Side chain substitutions in a nanobody against a Bacillales receiver domain protein

The target is the Cyclic-phosphate processing Receiver domain-containing protein from Bacillales, or possibly one domain of it.

Target sequence: MQRCNIFLDDVRPGPDDYIVVKTAEECILLLKTGEPVSHLSLDHDLGSKRKNGFEVILYLLENQHFPDRITIHSANAPEGKKMYQHLLEGKRTGTVPEHVKVTHRPLPLTF

Starting nanobody, numbered sequentially along the chain: EVQLVESGGGLVQPGGSLRLSCAASGFTFRNRTMYWVRQAPGKGLEWVSEILPVGNITKYPDSVKGRFTISRDNAKNTLYLQMNSLRPEDTAVYYCAKQGLGRSPLPFDYRGQGTLVTVSS

This is the structural model for those sequences.
Amino acid sequence: MQRCNIFLDDVRPGPDDYIVVKTAEECILLLKTGEPVSHLSLDHDLGSKRKNGFEVILYLLENQHFPDRITIHSANAPEGKKMYQHLLEGKRTGTVPEHVKVTHRPLPLTF
Amino acid sequence: EVQLVESGGGLVQPGGSLRLSCAASGFTFRNRTMYWVRQAPGKGLEWVSEILPVGNITKYPDSVKGRFTISRDNAKNTLYLQMNSLRPEDTAVYYCAKQGLGRSPLPFDYRGQGTLVTVSS
């Protein structure tokens, strides 16, 4: 089965070869299907009345089902950094496996 | 270029059923959330159904939940809407839509002429 790529963002269109989800809830539902994930790229800000991308980080850490690579692409620098630091702490403590690549690569808010 | 072509509409009596189809091209269908939306005479667009790309994850408003079923065939680039227990208030032009670009205030992007569903005795 081919591994999928997921882009969580309520504003940006996402790369062509990525499944785009716009809410944390939809992203988590997709992860719960058990489909293998190669790259998961996450925004933090998903709307003022919605759960944010941090919920996906918490889900991953609690359920220990990790993509091969996780990128925090949020332009919200303070919150994006917090998401990234949680994953790095998980790698340091062993909660996040060594092979999972974690990067912080903010994307501009341009369309 | 993106093309969405709806079909399957028609005249049906209350309580009847119809199955709508949407042929999609010009984008990677299997990677995009797809929608059905409708526009009743003199009204704005109303969201009718949503299906995510993987896992057959579907969503419906209360007005159609239990009566309408969205589905997709990613191998054929085709979206479907099975409409059962149709009511006169379901009368509308039905549009197939793909997940919209973030530059637009609308969450979805529709391009076709739609297909008319008329529910009347």

Nothing here was measured in an experiment; the structures and binding effects are all computational predictions.

The first trial changes Arg32 to Lys in the nanobody's CDR1 loop. Predicted affinity for the target worsens, so the starting sequence remains the working design. Lysine keeps the positive charge but offers fewer hydrogen bond donors. Neither version can be placed reliably on the target, so there are no contacts to explain the difference.

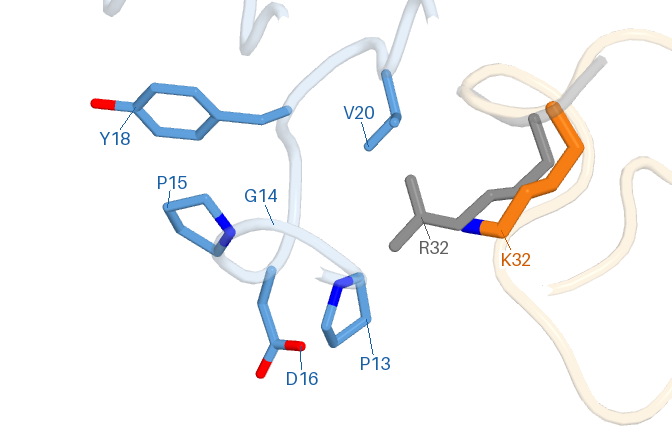
Arg32 to Lys, with the old side chain in gray, the new one in orange, and target residues including Asp16, Tyr18 and Val20 in blue. Each close-up shows one of several predicted models, with close polar atoms joined by dashes; the description keeps to bonds found in a majority of the models.

The second trial changes Gly100 to Ala in CDR3. Modelled target engagement improves greatly, and Ala100 joins the working design. The nanobody now takes up a definite pose, with the backbone of Ala100 hydrogen bonding to the target's Lys22. Since alanine allows fewer backbone conformations than glycine, it may help by steadying the loop.

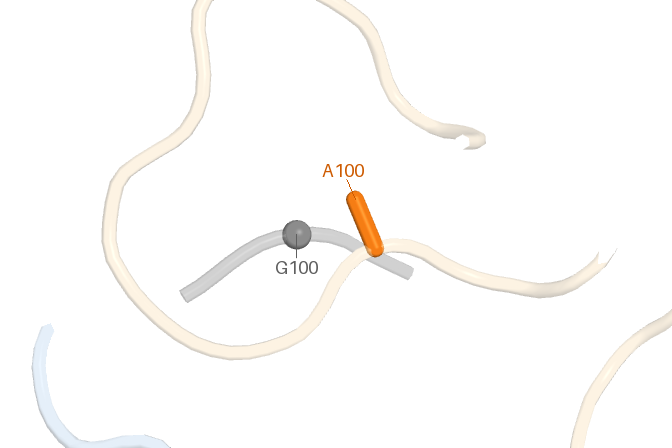
Gly100 to Ala, with no target residue near enough to draw.

Next comes Pro53 to Asp in CDR2. Think of this as a large downgrade to predicted binding. Pro53 rests against the target's Ile19, while the aspartate variant finds no dependable pose. A charged group is probably a poor partner for that hydrophobic strand residue, and the loop also loses proline's rigidity.

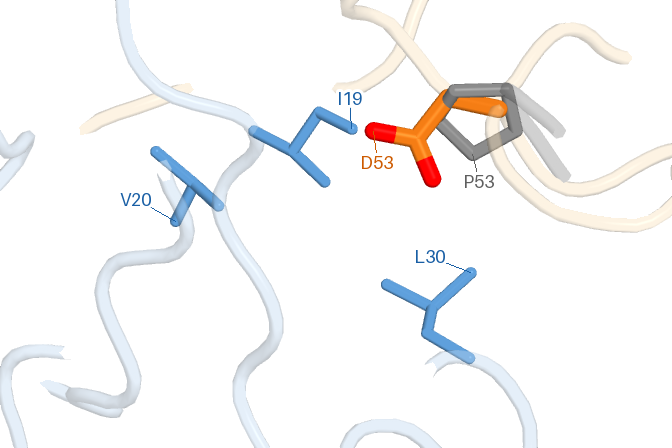
Pro53 to Asp, laid onto the earlier design's pose beside target residues Ile19, Val20 and Leu30.

The fourth trial changes Gly102 to Ala in CDR3. Predicted affinity falls sharply. Gly102 makes a backbone hydrogen bond to the target's Lys22, and adding just a methyl group leaves the nanobody's placement uncertain. The loop may need a backbone shape here that glycine adopts most easily.

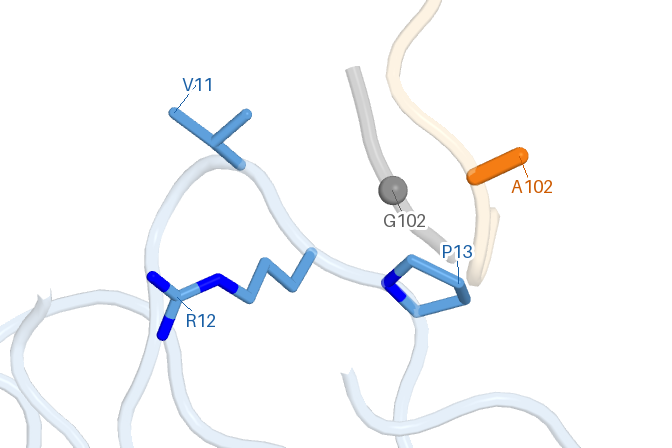
Gly102 to Ala, with target residues Val11, Arg12 and Pro13.

The fifth trial changes Ile57 to Tyr in CDR2. Computed engagement is reduced relative to the working design. Either side chain lies against Leu29 on a target helix, and the nanobody's Leu52 even gains contacts with the target's Glu26 and Leu29. The contacts do not account for this loss.

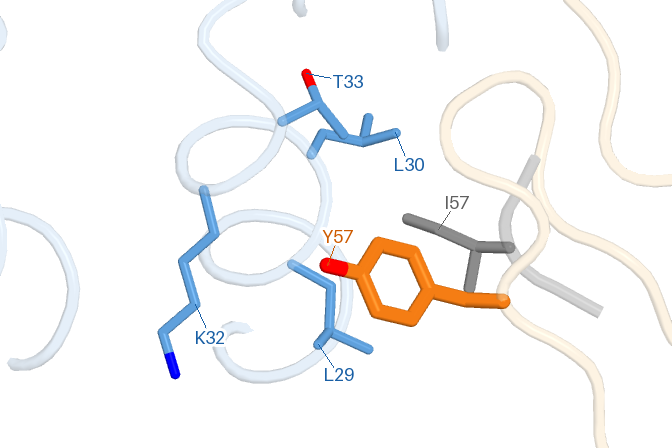
Ile57 to Tyr, near target residues Leu29, Leu30, Lys32 and Thr33.

Back in CDR1, the next substitution is Arg32 to Ile. It amounts to a major downgrade in expected binding. In the working design, Arg32 hydrogen bonds to the backbone of the target's Tyr18. Isoleucine's short, nonpolar side chain cannot make such a bond, which may be why the variant has no well-defined pose.

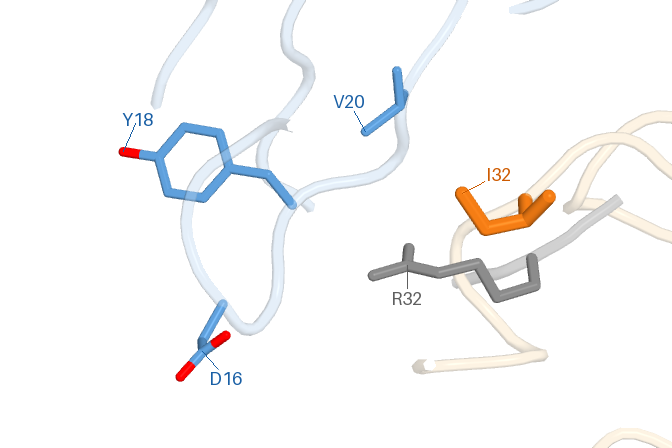
Arg32 to Ile, alongside target residues Asp16, Tyr18 and Val20.

The seventh trial changes Thr33 to Phe, also in CDR1. Predicted affinity improves, and Phe33 is carried forward with Ala100. Threonine makes no lasting contact, whereas the phenyl ring reaches the target's Val21 and Glu26, plausibly filling space between a strand and a helix.

Elsewhere, the nanobody's Asn31 gains a hydrogen bond to the backbone of target Asp16, and its Leu52 shifts from target Leu30 to Leu29. A salt bridge between nanobody Lys59 and target Glu26 is lost, apparently an affordable price.

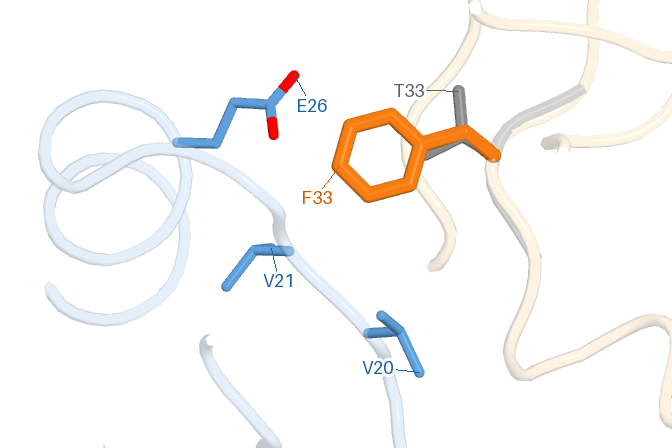
Thr33 to Phe, with target residues Val20, Val21 and Glu26.

The eighth trial changes Leu52 to Val in CDR2. Modelled engagement drops far below that of the new working design. Leucine sits against the target's Leu29, but valine, one carbon shorter, only grazes it. The effect seems to spread to CDR1, where Phe33 loses target Glu26 and Asn31 loses its bond to target Asp16. A new contact between nanobody Asn56 and target Thr33 does not compensate.

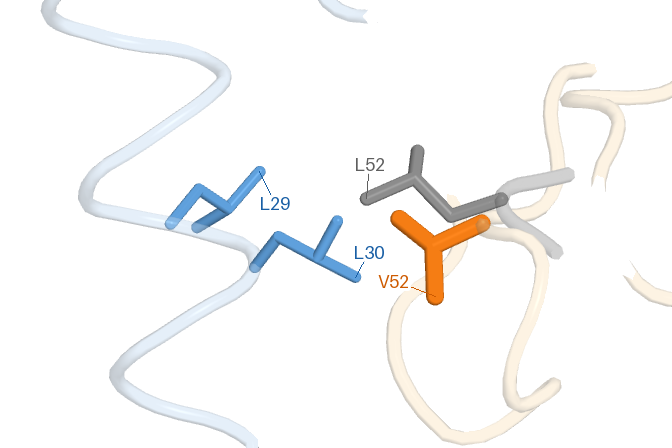
Leu52 to Val, beside target residues Leu29 and Leu30.

Staying in CDR2, the next trial changes Gly55 to Val. Consider it a downgrade to predicted binding. Glycine only brushes the target's Thr33, while valine packs against both Thr33 and Glu35. However, nanobody Asn31 loses its hydrogen bond to target Asp16, suggesting that the added bulk disturbs the fit elsewhere.

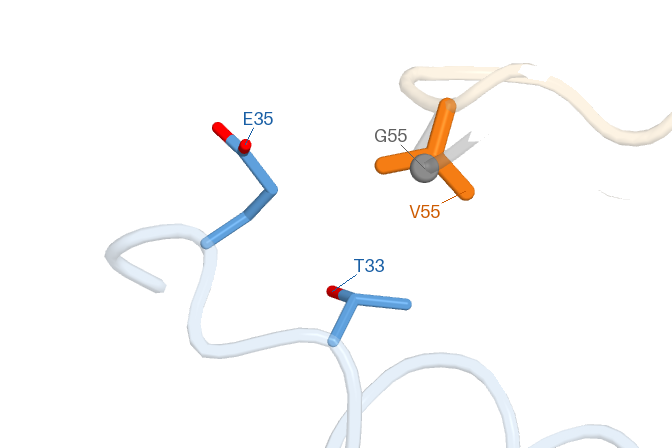
Gly55 to Val, near target residues Thr33 and Glu35.

The tenth trial changes Gly102 to Glu. Computed affinity worsens. The backbone hydrogen bond to the target's Lys22 gives way to glancing contact with Pro13 and Lys22. The nanobody's neighboring Arg103 also loses its backbone pairing with target Val11, though its Ile57 picks up target Thr33. Losing two adjacent backbone bonds suggests that CDR3 sits differently.

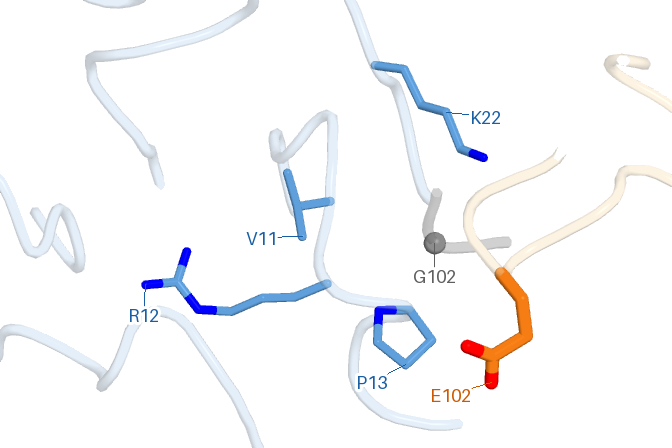
Gly102 to Glu, with target residues Val11, Arg12, Pro13 and Lys22.

The eleventh trial changes Arg32 to Asn. Predicted engagement is much reduced relative to the working design. There, arginine hydrogen bonds to the target backbone at both Asp16 and Tyr18. Asparagine is polar but probably too short, and holds no consistent contact. Nanobody Asn31 also trades its bond to target Asp16 for one to Asp17, and nanobody Arg103 loses its pairing with target Val11.

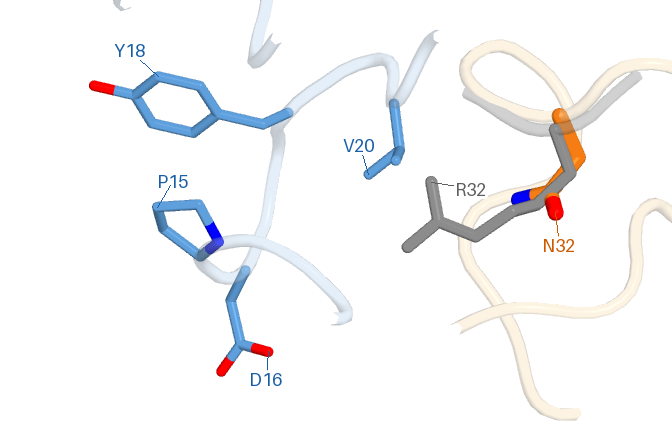
Arg32 to Asn, alongside target residues Pro15, Asp16, Tyr18 and Val20.

Next door in CDR1, the substitution is Asn31 to Gln. It is a step down in expected binding. Asparagine bonds to the backbone of the target's Asp16 and lies against Tyr18 and Ile19. Glutamine keeps Ile19, but both its hydrogen bond and its other packing move to Asp17. The extra methylene seems to carry the same amide into a less favorable spot.

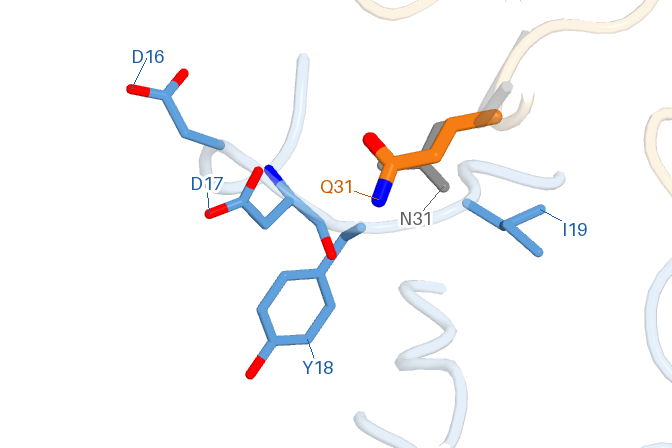
Asn31 to Gln, beside target residues Asp16, Asp17, Tyr18 and Ile19.

The thirteenth trial changes Gly102 to Leu. Predicted affinity falls steeply. Leucine makes a hydrophobic contact with the target's Pro13, and nanobody Ile57 reaches target Thr33. But the backbone bonds from position 102 to target Lys22 and from Arg103 to target Val11 both disappear. They appear to be worth more than the added packing.

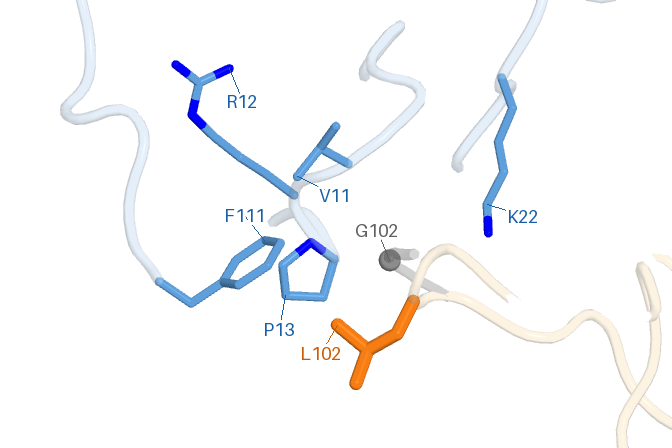
Gly102 to Leu, with target residues including Val11, Pro13 and Lys22.

The fourteenth trial changes Gly102 to Trp. Modelled engagement is far weaker than in the working design. Where glycine bonds to the target's Lys22, tryptophan leaves no trustworthy pose. The large ring may crowd the target, but alanine also fares very badly here, so the loss of glycine's backbone freedom is a likelier common cause than bulk alone.

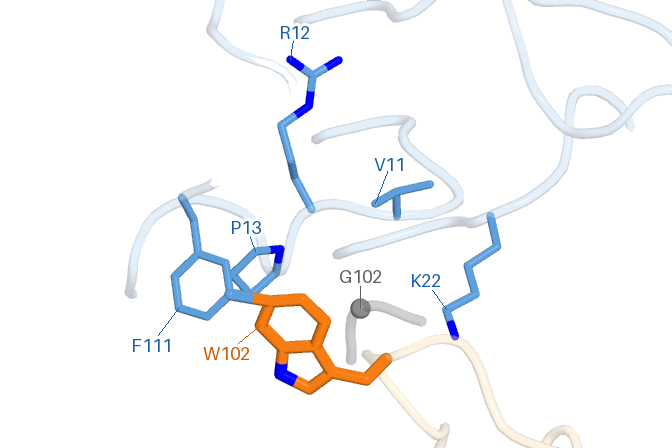
Gly102 to Trp, near target residues Val11, Arg12, Pro13, Lys22 and Phe111.

Also in CDR3, the next trial changes Leu101 to Ile. Think of it as a downgrade to computed binding. Both isomers rest on the target's Pro13 and Val20, so the contacts offer no clear explanation. Isoleucine branches closer to the backbone, which might suit the loop or this nonpolar patch less well.

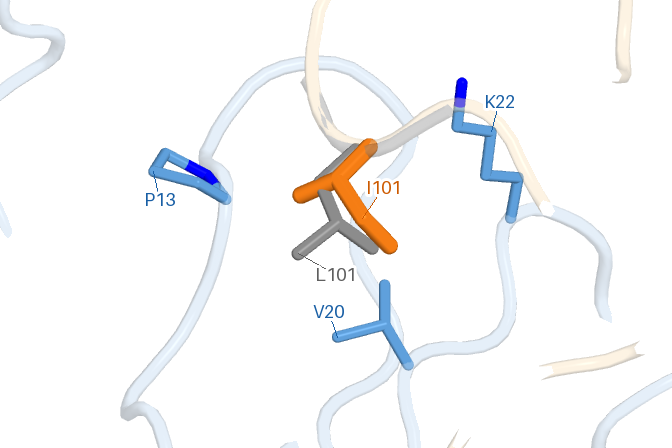
Leu101 to Ile, beside target residues Pro13, Val20 and Lys22.

The sixteenth trial changes Arg30 to Lys in CDR1. Predicted affinity stays about the same, and the working design keeps Arg30. Both side chains only skim the target's Gln2, so exchanging one long, positive residue for another probably alters little.

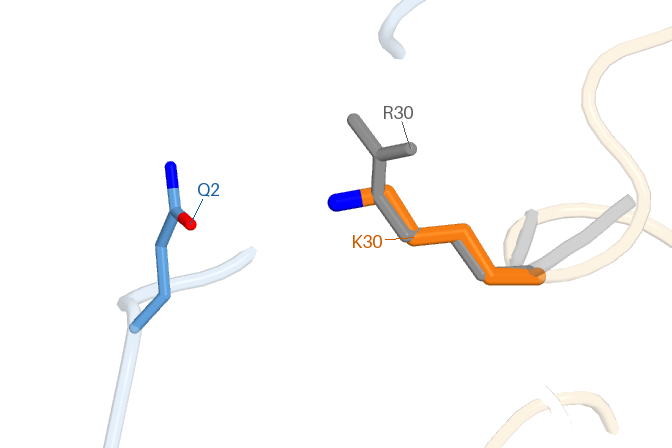
Arg30 to Lys, with target residue Gln2.

The seventeenth trial changes Phe33 to Ala. Computed engagement is greatly reduced relative to the working design. Alanine keeps neither of the ring's contacts with the target's Val21 and Glu26. Nanobody Asn31 loses its bond to target Asp16, and Leu52 moves from target Leu29 to Glu26. The salt bridge from nanobody Lys59 to Glu26 returns without making up the loss, suggesting that the ring both packs and helps position other residues.

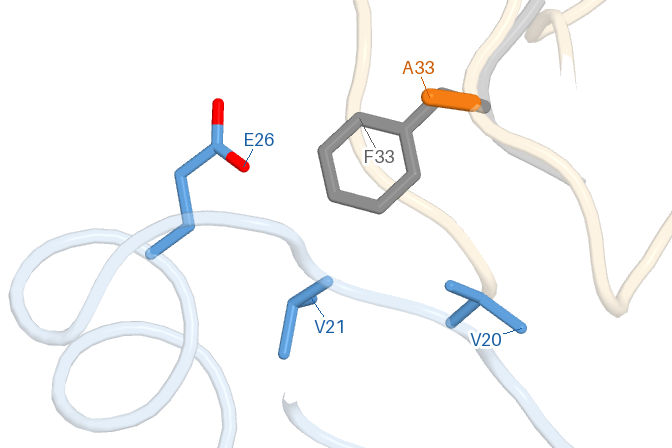
Phe33 to Ala, alongside target residues Val20, Val21 and Glu26.

The best design overall carries two substitutions, Gly100 to Ala and Thr33 to Phe. Its predicted binding is far better than that of the starting nanobody, with moderate confidence in the modelled interface.

Final nanobody: EVQLVESGGGLVQPGGSLRLSCAASGFTFRNRFMYWVRQAPGKGLEWVSEILPVGNITKYPDSVKGRFTISRDNAKNTLYLQMNSLRPEDTAVYYCAKQALGRSPLPFDYRGQGTLVTVSS

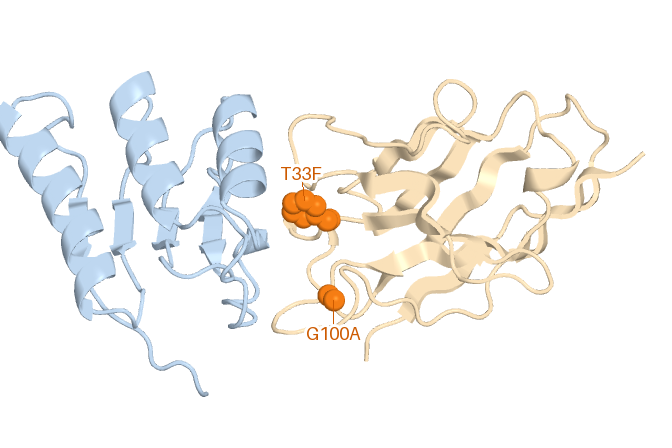
The whole final complex, with the target in pale blue, the nanobody in pale orange, and the side chains of Phe33 and Ala100 as orange spheres.

The predictions favor a binder that hydrogen bonds to this target's backbone and covers the nonpolar side chains nearby. In CDR1, that means a short amide at Asn31 and the long donor side chain of Arg32, which together engage the target loop at Asp16 and Tyr18. They also favor the large hydrophobic ring of Phe33 against target Val21 and Glu26. Position 30 accepts either arginine or lysine.

In CDR2, they favor well-fitted nonpolar residues: Pro53 on target Ile19, and Leu52 and Ile57 on target Leu29, with glycine kept at position 55. In CDR3, they favor Ala100 and Gly102 for backbone bonds to target Lys22, with Leu101 over target Pro13 and Val20. The flanking Gln99 and Arg103 bond to the target backbone at Val20 and Val11, although neither is varied in these trials.

The predictions argue against shortening the side chains at nanobody positions 32, 33 and 52, putting aspartate at 53, or replacing Gly102. Even close relatives, glutamine at 31 and isoleucine at 101, weaken predicted binding. Extra packing is also best avoided where it costs the nanobody its backbone hydrogen bonds with the target.